User: The target is an archaeal HEPN domain-containing protein.

Target sequence: MDTSDIKLREVYILRDLSEYFRLREMLNEILSSYNVKSSLEILKKIERGELPEHPTYEDYLEAKSLEEDLKLLRESLKKQFEELI

Starting nanobody binder, numbered sequentially along the chain: QVQLVESGGGVVQPGRSLRLSCAASGSLSSFDYVGWYRQAPGKQRELVASILVVTSSTNYADSVKGRFTISRDNSKNTMYLQMNSLKPEDTAVYYCYAFRLDPDDDDDDDKNSYWGQGTQVTVSS

Predicted structure:
């Protein structure tokens, strides 16, 4: 692996880290607004009648999507770091 | 459980230098990404400088390039930020930060990131 390839891989890692930090901040904003630790807890509050389905259900879907995206980013970043070794 | 402790902040005149230190309670080389962030009053926290640990590659915000230098000493588990030619706009609380993609219990949803408590840097005449 030459110097140009290493530099390109580092650029991708930094880009993905920035996206990871941004998505984590977005998720934390939603979860803190409902005083919960996961999207599933938002859904449970709707099912128990503690929160109205609208507009809370849209926030649940966004939080769930962010959790899924963060999981994929973590897996991708782990592989990208391993490839630099 | 990893702890990060900053030191070296203070009040200085424009044009002077400061060196910040961040001591880690665990091995600094076990992280994937380490760096310094800062937050000025009324502003969002911003990246100042960072190191990708595996390659030791450094990255800097445009506003500090040529003036600040990030480094680390793995034998001391310490990261440094040398800040030269300080300006009033560098006034902020400076935080050290470490990130690790470890799949252990310690790396659950909210334990990939480690922040120090911050050290105040004030640049004024």
């Amino acid at each position: 692996m030459d110097t140009s390839d290493i530099k390109l891989r580092e650029v991708y890692i930094l880009r993905d880290l920035s996206e990871y930090f941004r998505l984590r901040e977005m998720l934390n904003e939603i979860l803190s607004s409902y005083n919960v630790k996961s999207s599933l807890e938002i859904l449970k509050k709707i099912e128990r009648g503690e929160l109205p389905e609208h507009p809370t259900y849209e926030d649940y879907l966004e939080a769930k999507s962010l959790e899924e995206d963060l999981k994929l980013l973590r897996e991708s970043l782990k592989k990208q770091f391993e490839e630099l070794i | 459980q990893v702890q990060l402790v900053e030191s070296g902040g203070g009040v200085v005149q424009p044009g002077r230098s400061l060196r910040l230190s961040c001591a880690a309670s665990g091995s600094l080389s076990s992280f994937d990404y380490v760096g310094w962030y800062r937050q000025a009053p009324g502003k969002q926290r911003e990246l100042v400088a960072s190191i990708l640990v595996v390659t030791s590659s450094t990255n800097y915000a445009d506003s500090v390039k040529g003036r600040f230098t990030i480094s680390r000493d793995n034998s001391k588990n310490t990261m440094y930020l040398q800040m030269n030619s300080l300006k009033p706009e560098d006034t902020a609380v400076y935080y050290c930060y470490a990130f690790r993609l470890d799949p252990d219990d310690d790396d659950d949803d909210d334990k990939n990131s480690y922040w120090g408590q911050g050290t105040q840097v004030t640049v004024s005449s």

Reply: Every structure and effect here comes from computational prediction, with no experimental confirmation.

User: Does Asp32→Asn weaken or strengthen the binder's grip on the target?

Reply: It is predicted to strengthen it. This CDR1 residue rests against target Phe81 both before and after, so the contacts don't explain the gain. A neutral amide may suit that aromatic neighbour better than a charged carboxylate. This mutant becomes the reference, carrying Asn32 forward.

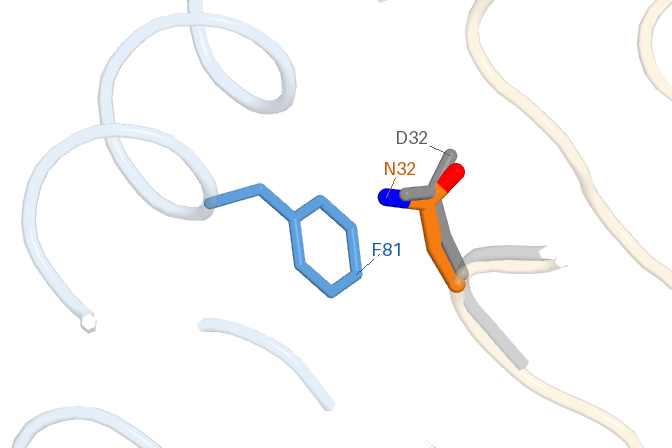
Asp32→Asn beside target Phe81, with the old side chain gray, the new one orange and target residues blue. Each close-up shows one of several predicted models, with close polar atoms joined by dashes; some don't hold up in repeat predictions, and the text doesn't count them.

User: How would Leu52→Tyr change the interaction?

Reply: It would weaken it, by prediction. In CDR2, Leu52 lies against target Glu10 and Phe81, whereas tyrosine meets Leu14, Leu17, Ser18 and Phe21. The binder shifts, and its Thr55 loses a hydrogen bond to target Glu10. The ring is probably too bulky for the original spot.

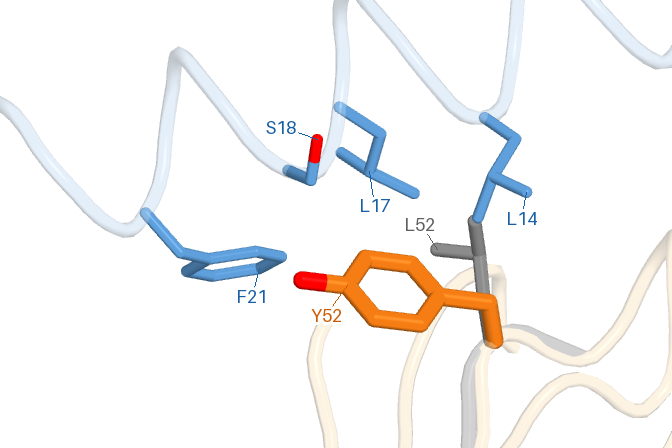
Leu52→Tyr with target Leu14, Leu17, Ser18 and Phe21, the old binder overlaid on the new pose.

User: What happens to affinity when Leu52→Gln, Thr55→Gly and Leu101→Met are introduced together?

Reply: Predicted affinity falls. The binder moves, with Gln52 hydrogen bonding to target Ser18 and the Leu14 backbone. Gly55 has no hydroxyl to offer target Glu10, and binder Ser57 loses its bond there too. In CDR3, Met101 gives up target Phe81 while reaching Tyr20 and Arg74. No single edit can be blamed.

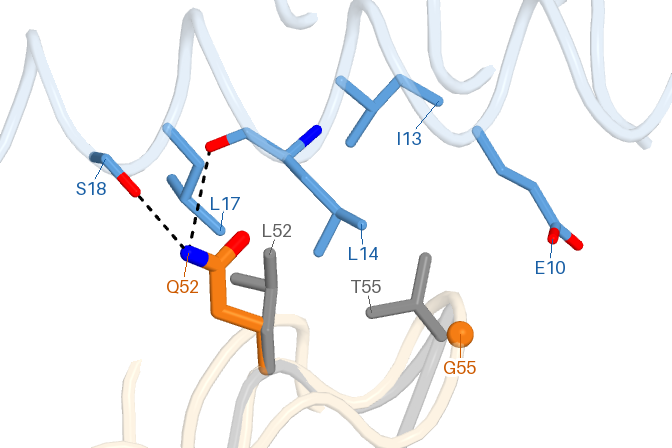
Leu52→Gln and Thr55→Gly with target Glu10, Ile13, Leu14, Leu17 and Ser18, the old binder overlaid on the new pose.

User: What happens to binding if we go with Asp110→Ser?

Reply: Predicted binding is roughly unchanged. Asp110 in CDR3 forms a salt bridge with target Arg24, while serine makes no lasting contact. Binder Asp109 now touches Arg24, and Asp105 gains a backbone hydrogen bond with target Arg74, so this acidic loop may compensate. The reference keeps Asp110.

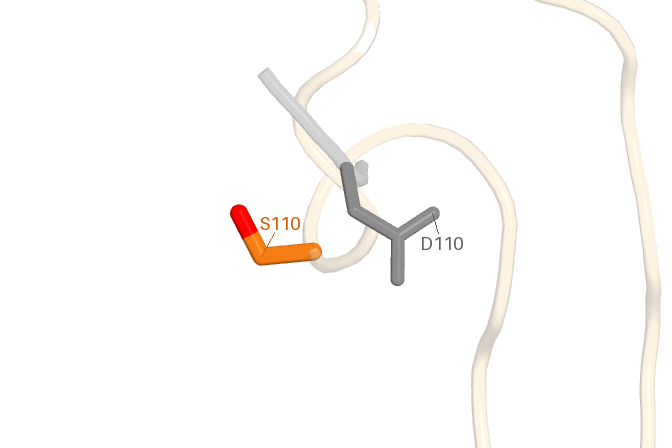
Asp110→Ser, with the old binder overlaid on the new pose and no target residue near enough to draw.

User: How would binding shift if the binder took on Asp102→Asn?

Reply: It would probably not shift, according to the prediction. Asp102 in CDR3 only grazes target Lys78, and asparagine has no consistent partner, so there seems little to lose. Binder Asp109 picks up a contact with target Arg74, but the reference stays the same.

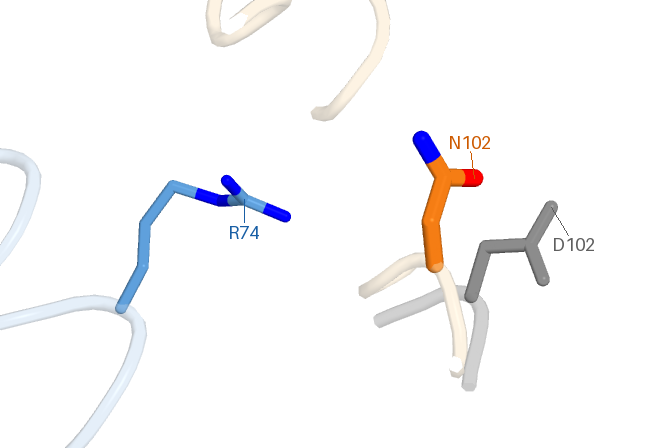
Asp102→Asn near target Arg74.

User: Does Leu101→Tyr weaken or strengthen the grip?

Reply: It weakens the modelled grip. Leu101 nestles against target Leu77, Lys78 and Phe81. Tyrosine keeps Lys78 and reaches Arg74 but loses both hydrophobic partners. Although binder Phe99 gains contact with Phe81, leucine seems to fit this patch better than a large, flat ring.

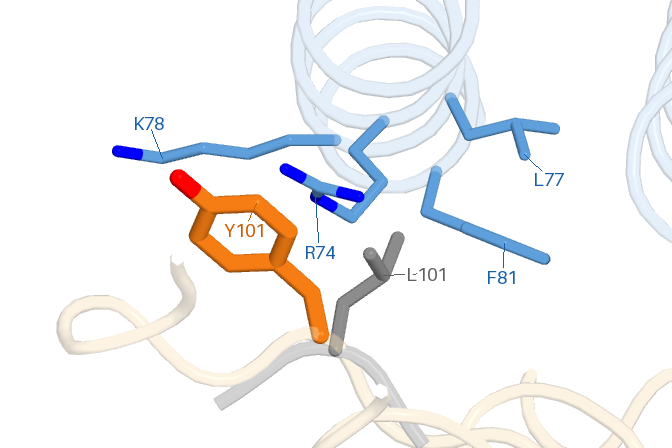
Leu101→Tyr with target Arg74, Leu77, Lys78 and Phe81.

User: How would Phe99→Lys change the interaction?

Reply: It is predicted to weaken it greatly. Phe99 in CDR3 sits among target Leu17, Tyr20 and Leu77. With lysine, no reliable bound arrangement emerges, so there are no new contacts to read. Putting a charge into that hydrophobic cluster is a likely cause.

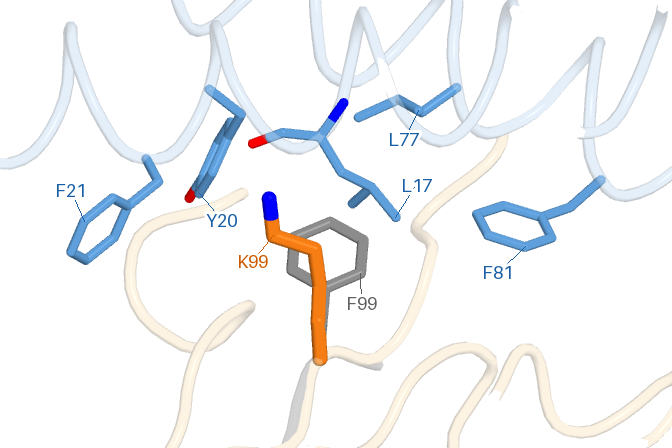
Phe99→Lys laid onto the earlier pose, with target Leu17, Tyr20, Phe21, Leu77 and Phe81.

User: What happens to affinity when Thr55→Arg is introduced?

Reply: Predicted affinity holds steady. Thr55 in CDR2 hydrogen bonds to target Glu10. Arginine does not pair with that acid, but lies against target Ile6 and bonds to the Leu84 backbone. The exchange appears even, and the reference keeps Thr55.

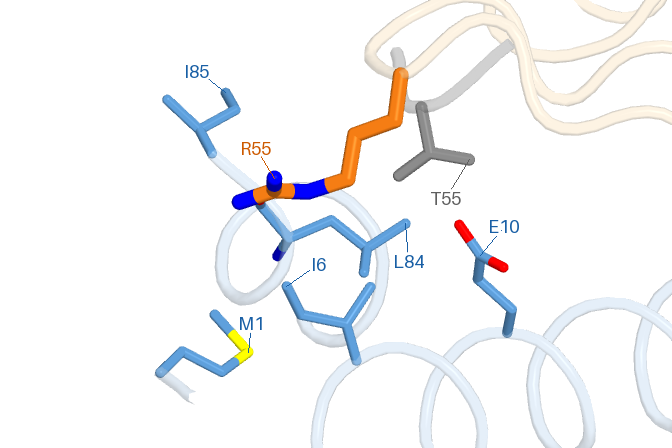
Thr55→Arg with target Met1, Ile6, Glu10, Leu84 and Ile85.

User: What happens to binding if we go with Val34→Ile, Leu52→Ser and Ser113→Asp?

Reply: Predicted binding improves. Ser52 hydrogen bonds to target Glu10, which leucine could only lean on. The pose shifts, and binder Tyr33 also bonds to Glu10 while gaining target Ile13 and Phe81, perhaps using the space serine frees. In CDR3, Ser113 only brushed target Tyr20, but Asp113 lies against Tyr20 and Phe21 and forms a salt bridge with Arg24. Position 34 in CDR1 has no lasting target contact either way. The credit can't be divided, and all three edits enter the new reference.

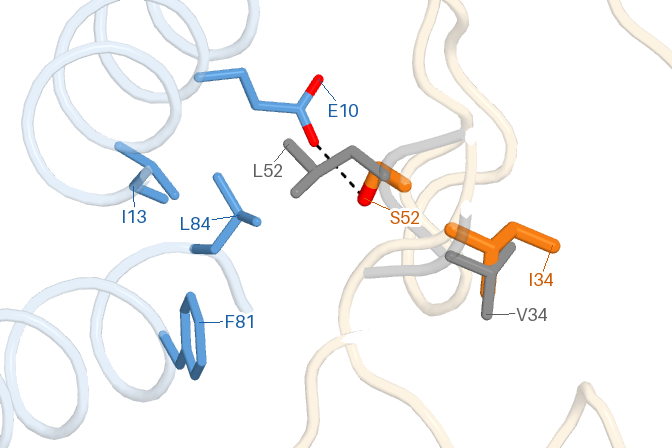
Leu52→Ser and Val34→Ile with target Glu10, Ile13, Phe81 and Leu84.

User: How would binding shift if the binder took on Tyr33→Phe, Ser52→Leu and Asp113→Ser?

Reply: It would likely weaken sharply, by prediction. Phe33 keeps target Leu14 and Leu17 but loses Ile13 and Phe81, which Leu52 now touches. Neither side chain can hydrogen bond to target Glu10, and Ser113 gives up the salt bridge to target Arg24. Losing these polar links together plausibly explains the drop.

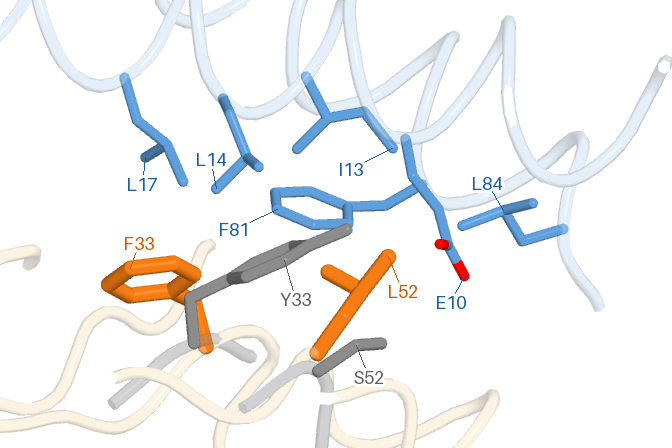
Tyr33→Phe and Ser52→Leu with target Glu10, Ile13, Leu14, Leu17, Phe81 and Leu84.

User: Do Ser50→Gly, Asn59→Leu and Phe99→His together weaken or strengthen the grip?

Reply: They greatly weaken the predicted grip, leaving no dependable pose. In the reference's CDR2, Ser50 skims target Leu14 and Asn59 rests on it, while Phe99 in CDR3 contacts target Leu17, Tyr20, Phe21, Leu77 and Phe81. A more polar ring there is a reasonable suspect, given the lysine result, but the other edits may contribute.

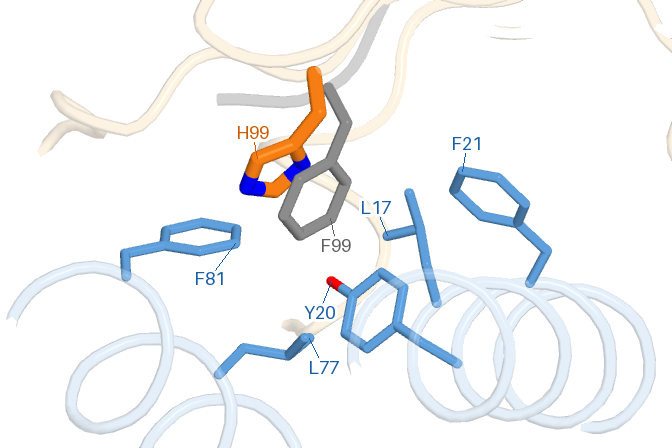
Phe99→His laid onto the earlier pose, with target Leu17, Tyr20, Phe21, Leu77 and Phe81.

User: How would Ser52→Tyr change the interaction?

Reply: It would weaken the modelled interaction severely. Tyrosine abandons serine's bond to target Glu10, settling against Leu14 and Leu17 and bonding to Ser18. Binder Tyr33 loses its own Glu10 bond, and framework Tyr37 loses its bond to Ser18. As when tyrosine replaced leucine, bulk here seems to disrupt neighbouring contacts.

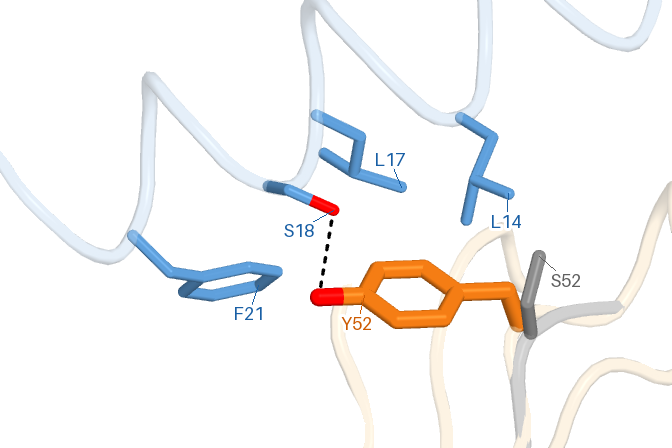
Ser52→Tyr with target Leu14, Leu17, Ser18 and Phe21, the old binder overlaid on the new pose.

User: What happens to affinity when Asn32→Ser, Tyr97→Val and Asp113→Asn are introduced?

Reply: Computed affinity falls. Ser32 still touches target Phe81, but Val97, at the base of CDR3, loses tyrosine's contacts with target Leu17 and Phe21. Neutral Asn113 keeps target Phe21 while losing Tyr20 and the Arg24 salt bridge. Both the thinner packing and the missing charge could matter.

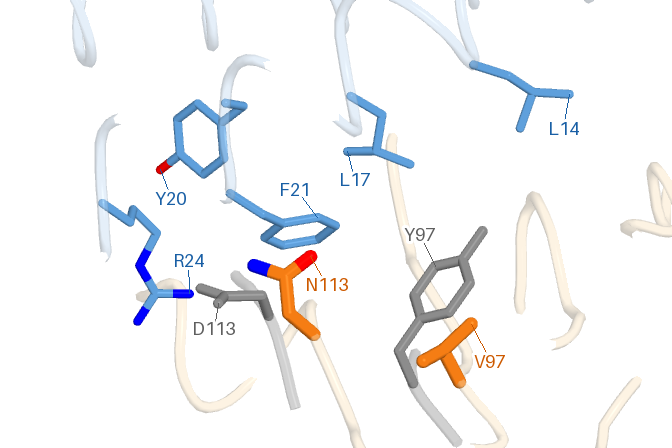
Asp113→Asn and Tyr97→Val with target Leu14, Leu17, Tyr20, Phe21 and Arg24.

User: What happens to binding if we go with Ser52→His, Leu101→Gln and Asp113→Tyr?

Reply: Predicted binding gets much weaker, and the binder finds no convincing placement. The edits replace the serine bonded to target Glu10, the leucine beside target Leu77 and Phe81, and the aspartate paired with target Arg24. With all three sites disturbed, their separate effects are unknown.

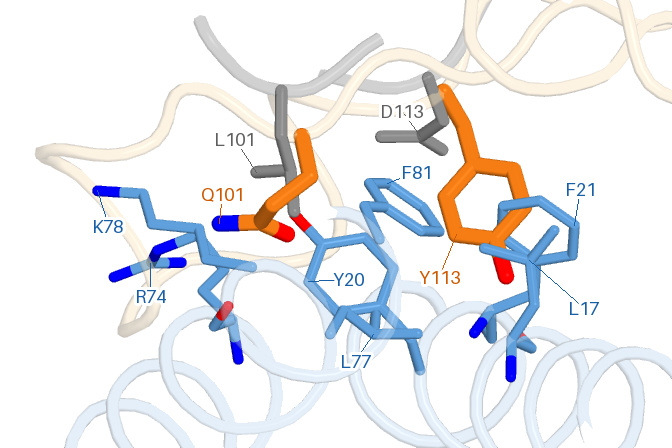
Leu101→Gln and Asp113→Tyr laid onto the earlier pose, with target Leu17, Tyr20, Phe21, Arg74, Leu77, Lys78 and Phe81.

User: How would binding shift if the binder took on Ser52→Ile, Leu101→Glu and Asn112→Trp?

Reply: It is expected to weaken. The pose changes, and Ile52 touches target Glu10 and Leu14 without serine's hydrogen bond. Glu101 forms a salt bridge with target Lys78, but loses Leu77 and Phe81 and sits near the like-charged Glu82. In CDR3, Trp112 trades a bond to target Tyr20 for contact with Arg74 and Lys78. The new contacts apparently don't repay the combined losses.

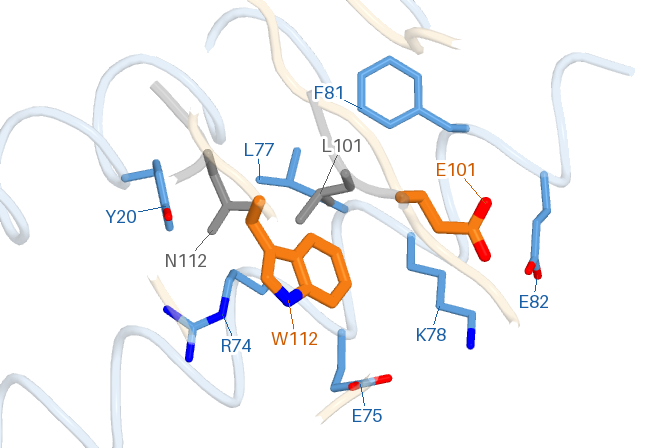
Leu101→Glu and Asn112→Trp with target Tyr20, Arg74, Glu75, Leu77, Lys78, Phe81 and Glu82.

User: Do Leu101→Val, Asp106→Tyr and Asp108→Met weaken or strengthen the grip?

Reply: They weaken the predicted grip drastically, and no trustworthy pose remains. Valine may be too short to cover leucine's patch of target Arg74, Leu77, Lys78 and Phe81. Binder Asp106 and Asp108 only graze target Lys78 and Arg74, respectively, but replacing them could alter CDR3's shape or its attraction to those basic residues.

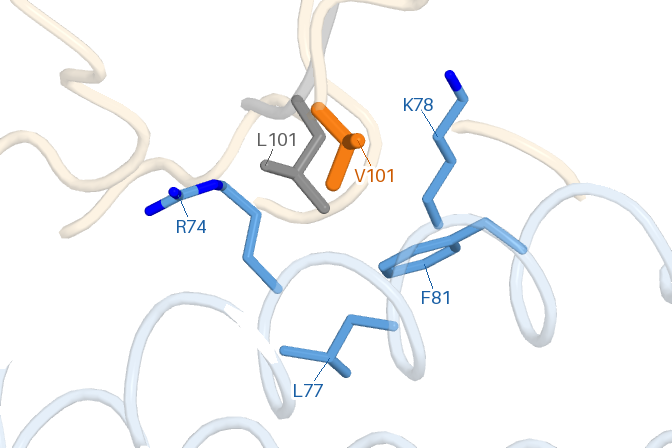
Leu101→Val with target Arg74, Leu77, Lys78 and Phe81.

User: How would Tyr33→Phe, Tyr97→Phe and Phe99→Tyr change the interaction?

Reply: They likely wouldn't change its predicted strength. Phe33 loses the hydrogen bond to target Glu10 but still touches Glu10, Ile13, Leu14 and Phe81. Phe97 loses its target contacts, Tyr99 retains only target Leu17 and Phe81, and binder Asn112 loses its bond to target Tyr20. New contacts, including a salt bridge from binder Asp110 to target Arg24, may offset these losses. The reference stands.

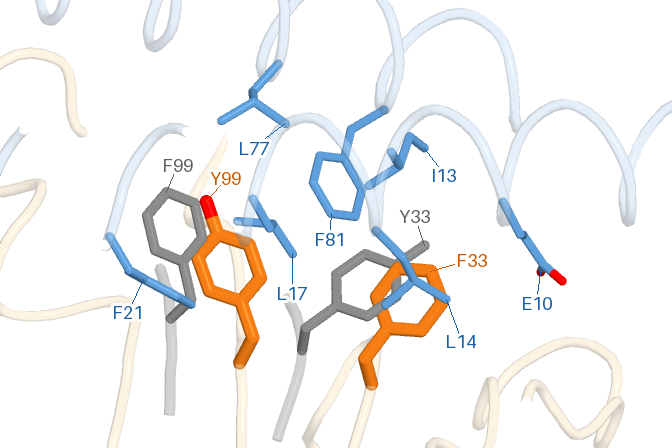
Tyr33→Phe and Phe99→Tyr with target Glu10, Ile13, Leu14, Leu17, Phe21, Leu77 and Phe81.

User: What happens to affinity when Asn112→Val is introduced?

Reply: Predicted affinity falls steeply. Valine touches target Tyr20 but cannot make asparagine's hydrogen bond, while binder Tyr33 loses target Leu17 and binder Phe99 loses target Leu77. The previous mutant loses that same bond without harm, so the bond alone is an incomplete explanation. Branched valine may also distort CDR3.

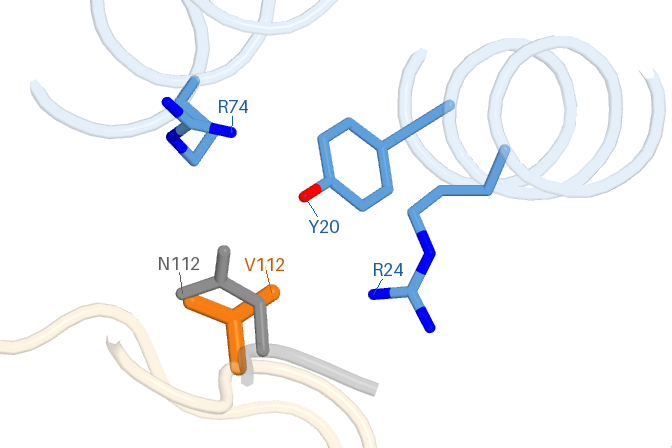
Asn112→Val with target Tyr20, Arg24 and Arg74.

User: Which design is best overall, and what does this target want from a binder?

Reply: The best carries Asp32→Asn, Val34→Ile, Leu52→Ser and Ser113→Asp. Its predicted binding is far better than the starting design's, with moderate confidence in the modelled interface.

Final sequence: QVQLVESGGGVVQPGRSLRLSCAASGSLSSFNYIGWYRQAPGKQRELVASISVVTSSTNYADSVKGRFTISRDNSKNTMYLQMNSLKPEDTAVYYCYAFRLDPDDDDDDDKNDYWGQGTQVTVSS

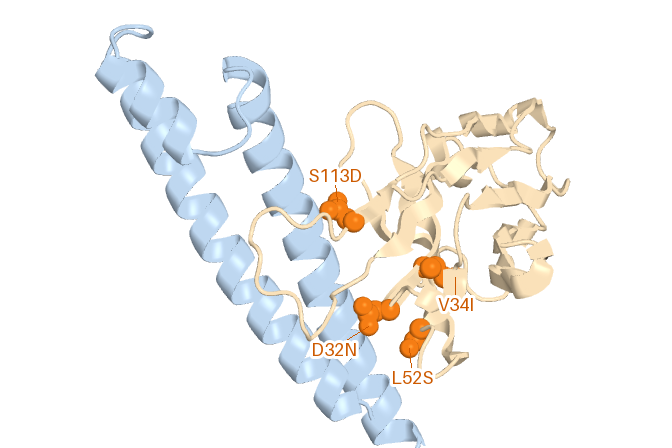
The whole final complex, with the target pale blue, the binder pale orange and side chains that differ from the start as orange spheres.

The predictions favor hydrophobic coverage of the target's helical face, formed by Ile13, Leu14, Leu17, Tyr20, Phe21, Leu77 and Phe81. The binder supplies aromatic rings at 33, 97 and 99 and leucine at 101, with framework Tyr37 and Trp115 against target Phe21. One combined exchange of tyrosines and phenylalanines at 33, 97 and 99 is tolerated.

Around that patch, they favor polar partners. Target Glu10 takes hydrogen bonds from binder Tyr33, Ser52, Thr55 and Ser57, and target Ser18 bonds to binder Tyr37. Binder Asn112 bonds to target Tyr20, while binder Asp113 and Arg45 pair with target Arg24 and Glu25, respectively. Asparagine is preferred to aspartate at binder position 32. Small Ser52 and acidic Asp113 look useful, though their gain appears only together with Ile34.

The predictions argue against lysine at binder position 99, tyrosine at 52 or 101, and valine at 112. Every combination that replaces Leu101 also fares worse. Positions 55, 102 and 110 each accept the substitution tested alone there, without a predicted gain.